# Substitutions in a nanobody against bacterial HPr

The target is a bacterial phosphocarrier protein of the HPr family.

Target sequence: MRAATTTIVNRLGLHARPAMTFVEEASRFIAEITVRKCCEGETVDGKSILQMLMLAGTCGTLIEITADGTDENDALAALVRLVELRFGEDE

Starting nanobody, numbered sequentially: QVQLQESGGGLVQAGGSLRLSCVASGRGAIFDEDVWFRQAPGKERKFVAAIKGEIIKYAESVKGRFTISRDNAKNTVHLQMNSLKPEDTAVYYCHSYNSRLQKHYWGKGTQVTVSS

In silico complex, binder last:
Amino acid sequence: MRAATTTIVNRLGLHARPAMTFVEEASRFIAEITVRKCCEGETVDGKSILQMLMLAGTCGTLIEITADGTDENDALAALVRLVELRFGEDE
Amino acid sequence: QVQLQESGGGLVQAGGSLRLSCVASGRGAIFDEDVWFRQAPGKERKFVAAIKGEIIKYAESVKGRFTISRDNAKNTVHLQMNSLKPEDTAVYYCHSYNSRLQKHYWGKGTQVTVSS
Repeated sequence: MRAATTTIVNRLGLHARPAMTFVEEASRFIAEITVRKCCEGETVDGKSILQMLMLAGTCGTLIEITADGTDENDALAALVRLVELRFGEDE
Repeated sequence: QVQLQESGGGLVQAGGSLRLSCVASGRGAIFDEDVWFRQAPGKERKFVAAIKGEIIKYAESVKGRFTISRDNAKNTVHLQMNSLKPEDTAVYYCHSYNSRLQKHYWGKGTQVTVSS
């Protein structure tokens, strides 16, 4: 099990498009992926579109991503980078 | 292996209604979460509505016009689409997610065309 924190930096935050992008990337990995707002609140399933939308992360929100499985290191690196790159949004 | 099949699409005039259905079949068809997406030609796939248990979420563009529901006895998810507009024209895809197996399932889509 590995965890990392990262900040949501795209202007609109974790709306439908970034949530779908995150879930698509997370679903490429075998590891279980969970996400929460730091450092409180319930964790959500990072492979669930509905749960990621309910997280309601805004720009500036610190999140913790946890990966647990055989490819946990690759999964964590990929997902942290996706967040850092604003989920592919220009702003 | 789980199979999803959408039905209920078609051609309808603006202001009309359609009811989409998505039937899940196959061994191990146990789902937490069901989602409708849509994709217009040349556009990216967009979220429409999701249901998990009693939790329901809609895209802002369809709120108040569309209703998602699930019939667990028939393993079927419905999307009631009212007050249809030309911009609702798309292929509508059913998606299911099983969190125990960490598996996603997609239907093949059903065409909805709304004429003005």

Every structure and effect on binding described here is computed, not measured.

## Design 1

The binder changes I to A at position 55 and S to A at position 99. In CDR2, I55 lies against target L50 and M54, while S99 in CDR3 only grazes target D45.

Affinity is estimated to be close to that of the starting design, which remains the current lead. A55 only brushes L50, and A99 still grazes D45, so the isoleucine's hydrophobic contact seems dispensable.

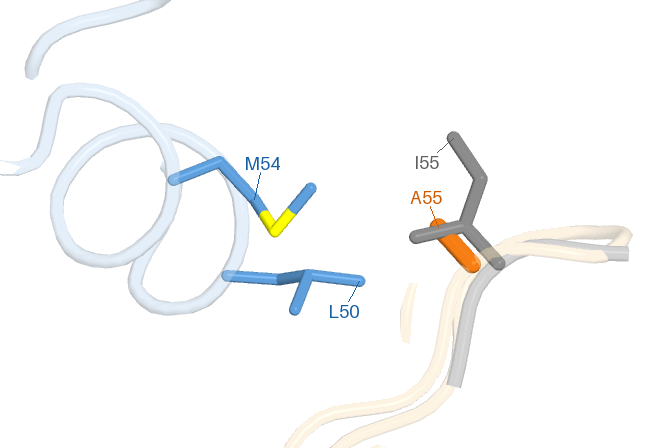
I to A at position 55 beside target L50 and M54, with the old side chain gray, the new one orange and target residues blue. The close-ups each come from a single predicted structure, whose polar contacts are dashed; the text goes by what most predictions agree on, which may be fewer bonds.

## Design 2

I to A at position 55 returns, now with H to N at position 104. H104, in CDR3, hydrogen-bonds to target S27 and the backbone of target K47.

The pair is predicted to enhance affinity and becomes the current lead. A55 leaves the interface, while N104 hydrogen-bonds to the backbone of K47 and I49 and rests against I49. The binder resettles: its E33 gains a hydrogen bond to target Q51, its V35 meets L50, and its E44 bonds to H15. Since A55 appeared neutral before, the smaller, polar N104 is the likelier cause.

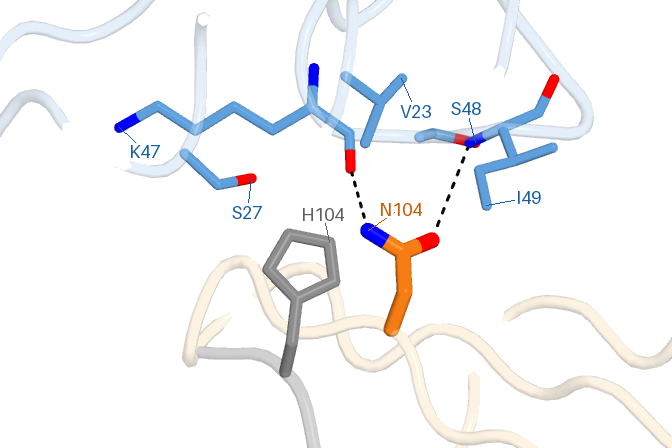
H to N at position 104, with target S27, K47 and I49.

## Design 3

Two CDR3 residues change: H to Y at position 95 and Q to L at position 102. H95 touches target I49, and Q102 lies along target K47 and hydrogen-bonds to it.

Predicted binding deteriorates sharply. Y95 still meets I49 and L102 contacts target E32 and K47, but leucine cannot make the hydrogen bond. The binder also moves, losing its new contacts with Q51, L50 and H15. Either substitution could be responsible.

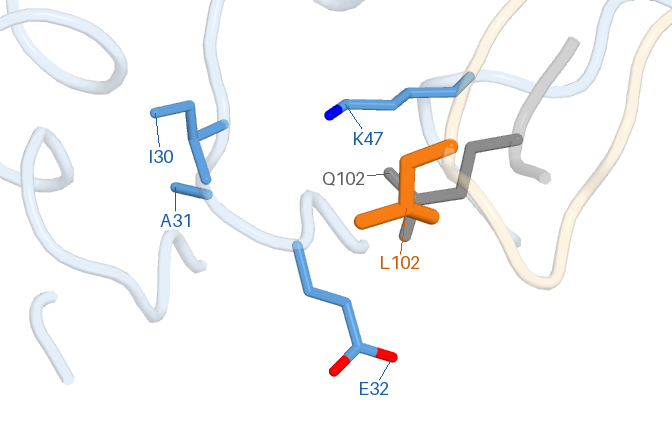
Q to L at position 102, with target E32 and K47.

## Design 4

Next come Y to N at position 97 and S to N at position 99. Binder Y97 hydrogen-bonds to target D45 and covers D45, K47 and S48; S99 is peripheral.

Estimated affinity falls far below the current lead's, and the complex cannot be modelled reliably. Losing the broad tyrosine ring is a plausible cause, though the substitutions are not separated.

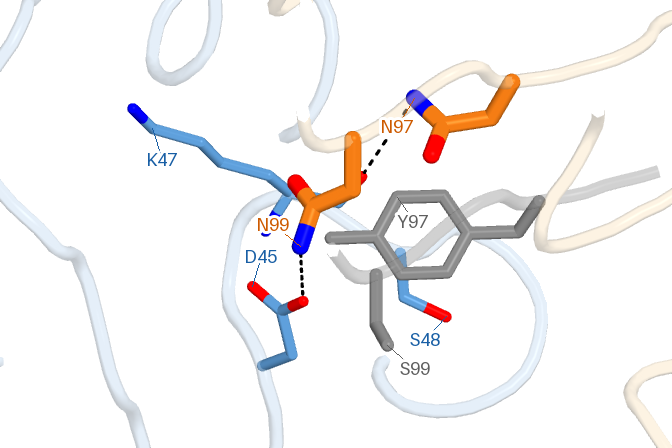
Y to N at position 97 and S to N at position 99, with target D45, K47 and S48.

## Design 5

CDR2 takes A to L at position 50 and K to S at position 57. Binder A50 touches target L50, and K57 lies against target M54.

This is predicted to be an affinity-reducing change. The new leucine still meets target L50, but S57 makes no lasting contact, and framework contacts with target M20 and L53 disappear. The leucine may crowd the interface, or serine may be too short to replace lysine.

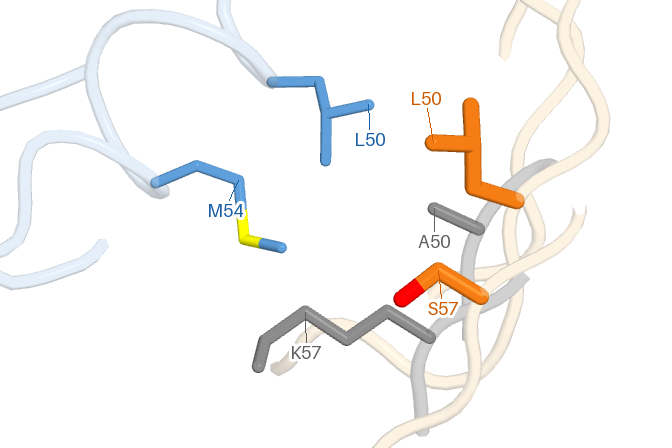
A to L at position 50 and K to S at position 57, with target L50 and M54.

## Design 6

The substitutions are Y to K at position 97 and N to L at position 104, the residues that contact target D45 and the K47 to I49 stretch.

Binding is expected to deteriorate greatly. K97 forms a salt bridge with D45 and bonds to the K47 backbone, but leaves S48. L104, with no polar side chain to offer the backbone, lies against target V23 and E24 instead. The salt bridge apparently cannot cover these losses.

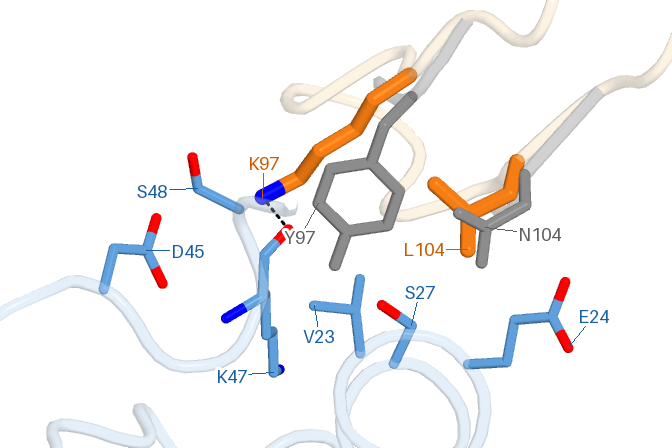
Y to K at position 97 and N to L at position 104 near target V23, E24, D45 and K47, with the old binder superimposed on the new pose.

## Design 7

Here we have Q to W at position 102 and N to K at position 104. Both original residues hydrogen-bond to target K47, and N104 also contacts I49.

Affinity is estimated to be much lower than the current lead's. W102 spreads over target E32, D45 and K47 without a hydrogen bond. K104 keeps the backbone bond but trades I49 for S27, and the binder shifts. Both side chains may be too large for the earlier fit.

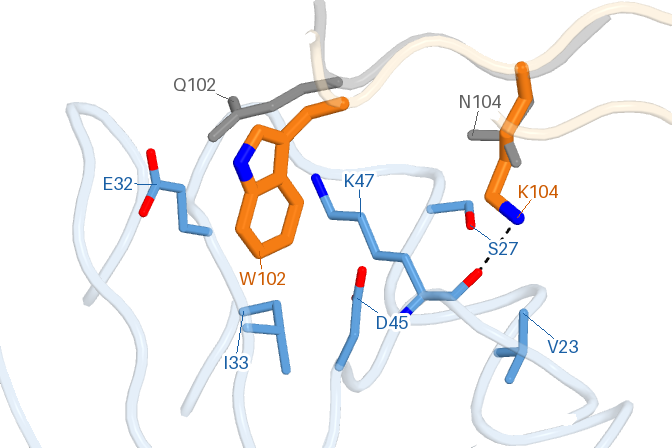
Q to W at position 102 and N to K at position 104 near target S27, E32, D45 and K47, with the old binder superimposed on the new pose.

## Design 8

This design makes E to R at position 33 and H to R at position 95. In CDR1, E33 hydrogen-bonds to target S48 and Q51 and touches L50; H95 sits against target I49.

The prediction is a strongly affinity-reducing change, with no dependable placement of the binder. Two long, positive side chains probably suit this partly hydrophobic patch poorly, and arginine cannot accept hydrogen bonds as glutamate does.

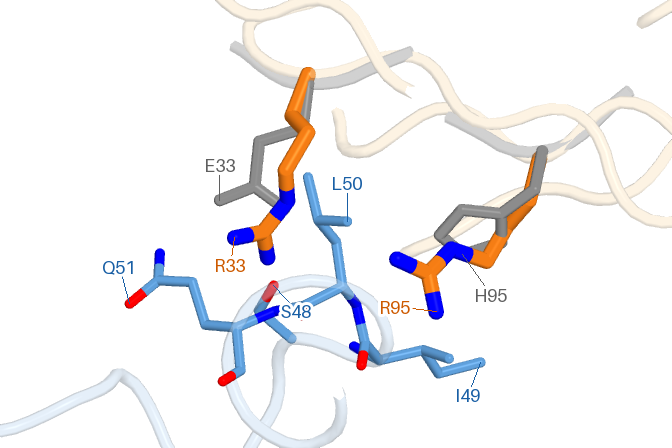
E to R at position 33 and H to R at position 95 near target S48, I49, L50 and Q51, with the variant superimposed on the earlier pose.

## Design 9

E to Y at position 33 accompanies S to L at position 99. E33 links target S48 and Q51, while S99 hardly reaches D45.

Modelled binding deteriorates markedly. Y33 bonds to S48 and the backbone of I49 and L50, but not to Q51. L99 remains marginal, so the bulky ring and lost Q51 bond are the more likely explanation.

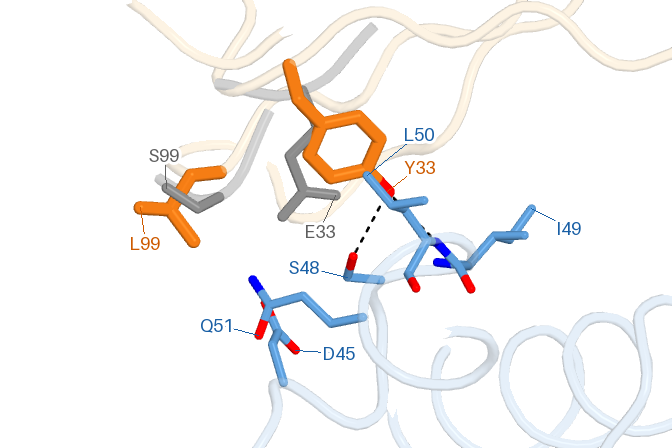
E to Y at position 33 and S to L at position 99, with target D45, S48, I49, L50 and Q51.

## Design 10

The pair is K to L at position 57 and S to R at position 99. K57 rests on target M54, and S99 is at the fringe near target D45.

Affinity is estimated to be higher, and this becomes the current lead. L57 has no persistent target contact and R99 only skims D45, so their own contacts do not explain the gain. Elsewhere, binder E44 adds contacts with H15 and the R17 backbone, and binder K52 reaches L50. Arginine might be attracted to the acidic D45, but no salt bridge appears, and neither substitution can be credited alone.

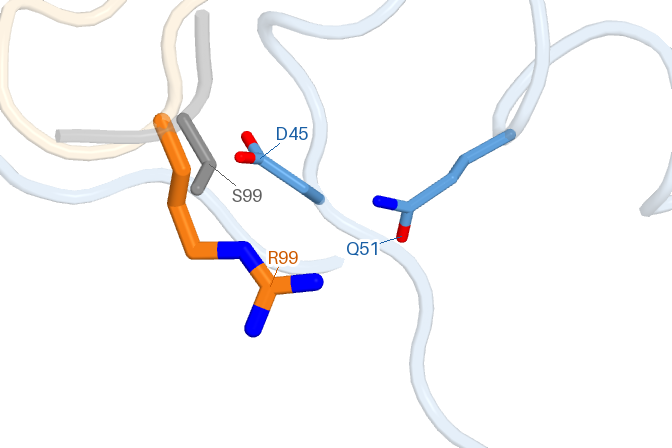
S to R at position 99, with target D45 and Q51.

## Design 11

E to G at position 33 is combined with N to D at position 104. These residues hydrogen-bond to target S48 and Q51 and to the K47 backbone, respectively.

The computed effect is strongly affinity-reducing, and no reliable complex emerges. Glycine removes the side chain altogether, while aspartate has asparagine's shape but cannot donate a hydrogen bond to a backbone carbonyl. Either loss could matter.

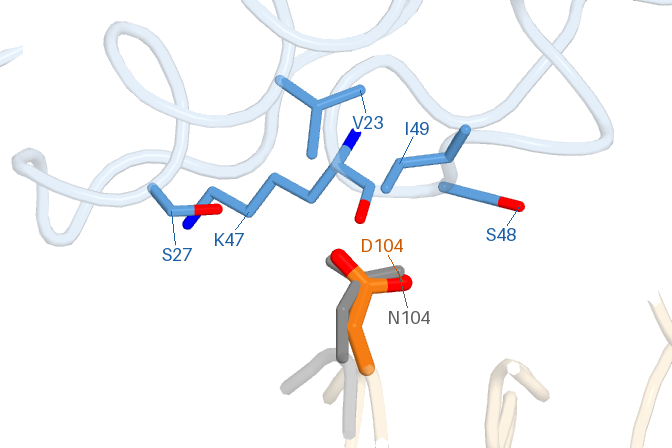
N to D at position 104, with target K47, S48 and I49.

## Design 12

Now come K to D at position 52 and N to F at position 104. K52, in CDR2, lies across target L50 and Q51; N104 sits by K47 and I49.

Predicted binding deteriorates steeply, leaving the binder's position uncertain. Aspartate probably lacks lysine's reach, and phenylalanine puts a large nonpolar ring where an amide met the backbone.

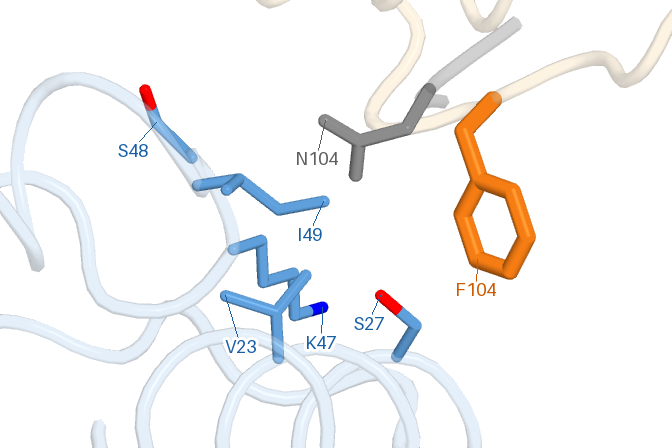
N to F at position 104, with target K47, S48 and I49.

## Design 13

E to Y at position 33 is paired with Y to H at position 97. E33 bonds to target S48 and Q51, and Y97 to target D45.

Affinity is estimated to be far below the current lead's. Y33 again misses Q51. H97 touches S48 and bonds to the K47 backbone but loses D45, suggesting that a shorter ring cannot span this site. Binder E44 also ends up near target E89, a like charge.

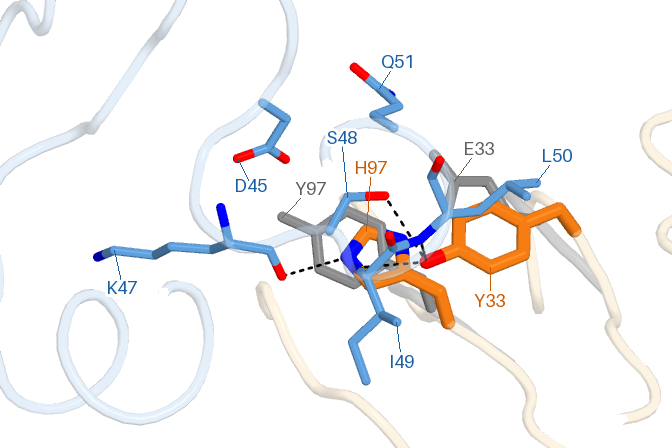
E to Y at position 33 and Y to H at position 97, with target D45, K47, S48 and Q51.

## Design 14

K to D at position 52 comes with N to V at position 104. The original residues contact target L50 and Q51, and K47 and I49, respectively.

This change is expected to reduce affinity greatly. D52 scarcely reaches its neighbours, V104 touches only target S27, and the binder is displaced. Both the lysine's length and the asparagine's hydrogen bond may be missed.

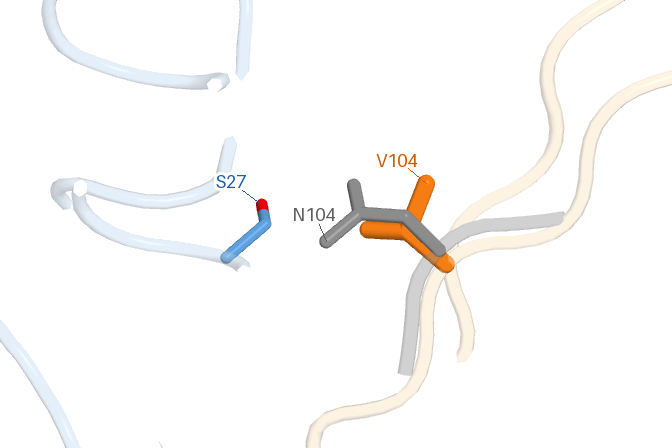
N to V at position 104 beside target S27, with the old binder superimposed on the new pose.

## Design 15

The substitutions are V to L at position 35 and Y to K at position 97. V35, in CDR1, touches target L50, and Y97 covers target D45, K47 and S48.

Computed binding deteriorates severely. K97 again forms a salt bridge with D45, while L35 meets I49 instead of L50. The binder's bonds to Q51 and H15 are lost. The larger leucine may disturb the fit, and charge pairing again seems no replacement for tyrosine.

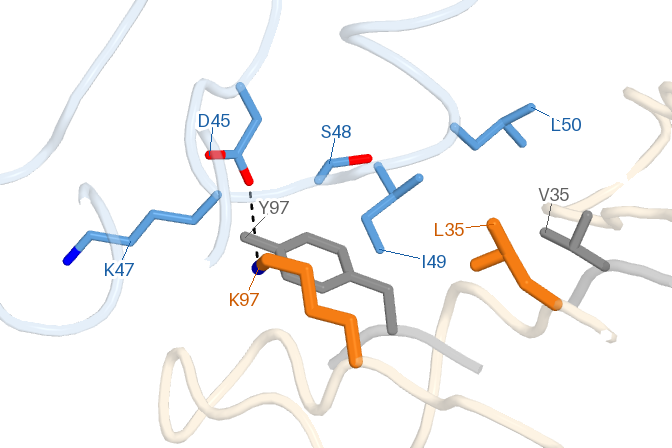
V to L at position 35 and Y to K at position 97, with target D45, K47, I49 and L50.

## Design 16

Y to T at position 97 and N to I at position 104 replace the residues bonded to target D45 and the K47 backbone.

Estimated affinity is much lower than the current lead's. T97 loses contact with the target, I104 touches only S27, and the binder repositions. Neither branched side chain restores the hydrogen bond, which probably loosens CDR3's hold.

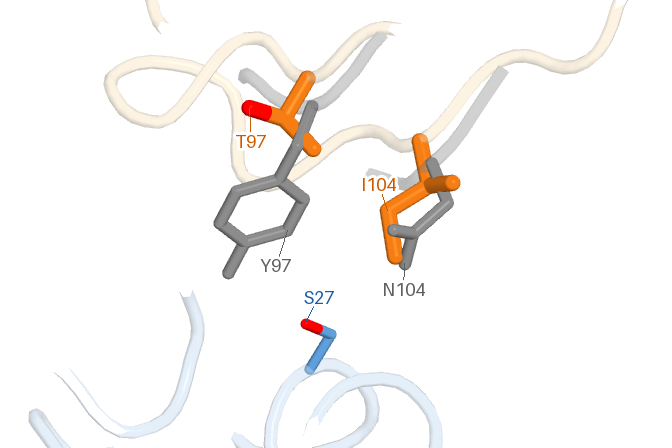
Y to T at position 97 and N to I at position 104 near target S27, with the old binder superimposed on the new pose.

## Design 17

This design makes D to H at position 34 and N to H at position 104. Binder D34 has no lasting target contact, while N104 meets target K47 and I49.

The pair is predicted to reduce affinity substantially. H34 stays out of contact. H104 bonds to S27 and the K47 backbone, as at the start, but leaves I49, and the Q51 and H15 bonds disappear. This near reversal of design 2 supports a role for asparagine, although H34 could act indirectly.

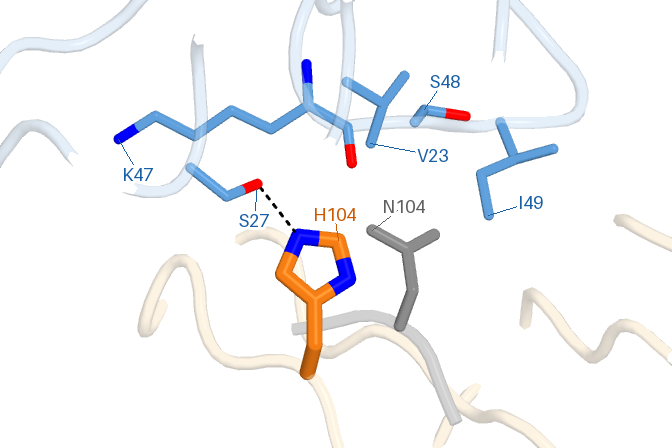
N to H at position 104, with target S27, K47 and I49.

## What the predictions favor

Design 10 is the best overall, with a confidently modelled interface and predicted binding far better than the starting nanobody's. It carries I to A at position 55, K to L at position 57, S to R at position 99 and H to N at position 104.

Final sequence: QVQLQESGGGLVQAGGSLRLSCVASGRGAIFDEDVWFRQAPGKERKFVAAIKGEAILYAESVKGRFTISRDNAKNTVHLQMNSLKPEDTAVYYCHSYNRRLQKNYWGKGTQVTVSS

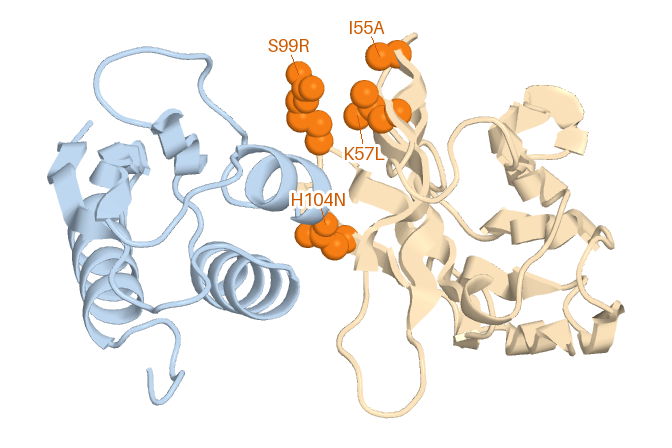
The final complex, with the target pale blue, the binder pale orange and side chains that differ from the start as orange spheres.

The interface centres on target D45 and K47 through Q51. The predictions favor a small amide at binder position 104, able to bond to the K47 backbone while resting against I49. They also favor tyrosine at 97 to span D45, K47 and S48, glutamate at 33 to link S48 and Q51, and glutamine at 102 to bond to E32 and K47.

Around these, binder V35, F47, A50 and K52 enclose target L50, binder H95 and W106 meet I49, and binder E44 reaches H15 and R17. Positions 55, 57 and 99 contribute little direct contact in the final model and appear to offer more freedom.

Every substitution comes in a pair, so these preferences remain inferences. They argue against bulky, nonpolar or charged residues at 104, giving up the tyrosine at 97 even for a salt bridge, shortening 52, or enlarging 35 and 50. Many of the weaker predictions also lose the bond from binder E33 to target Q51, so that bond is worth preserving.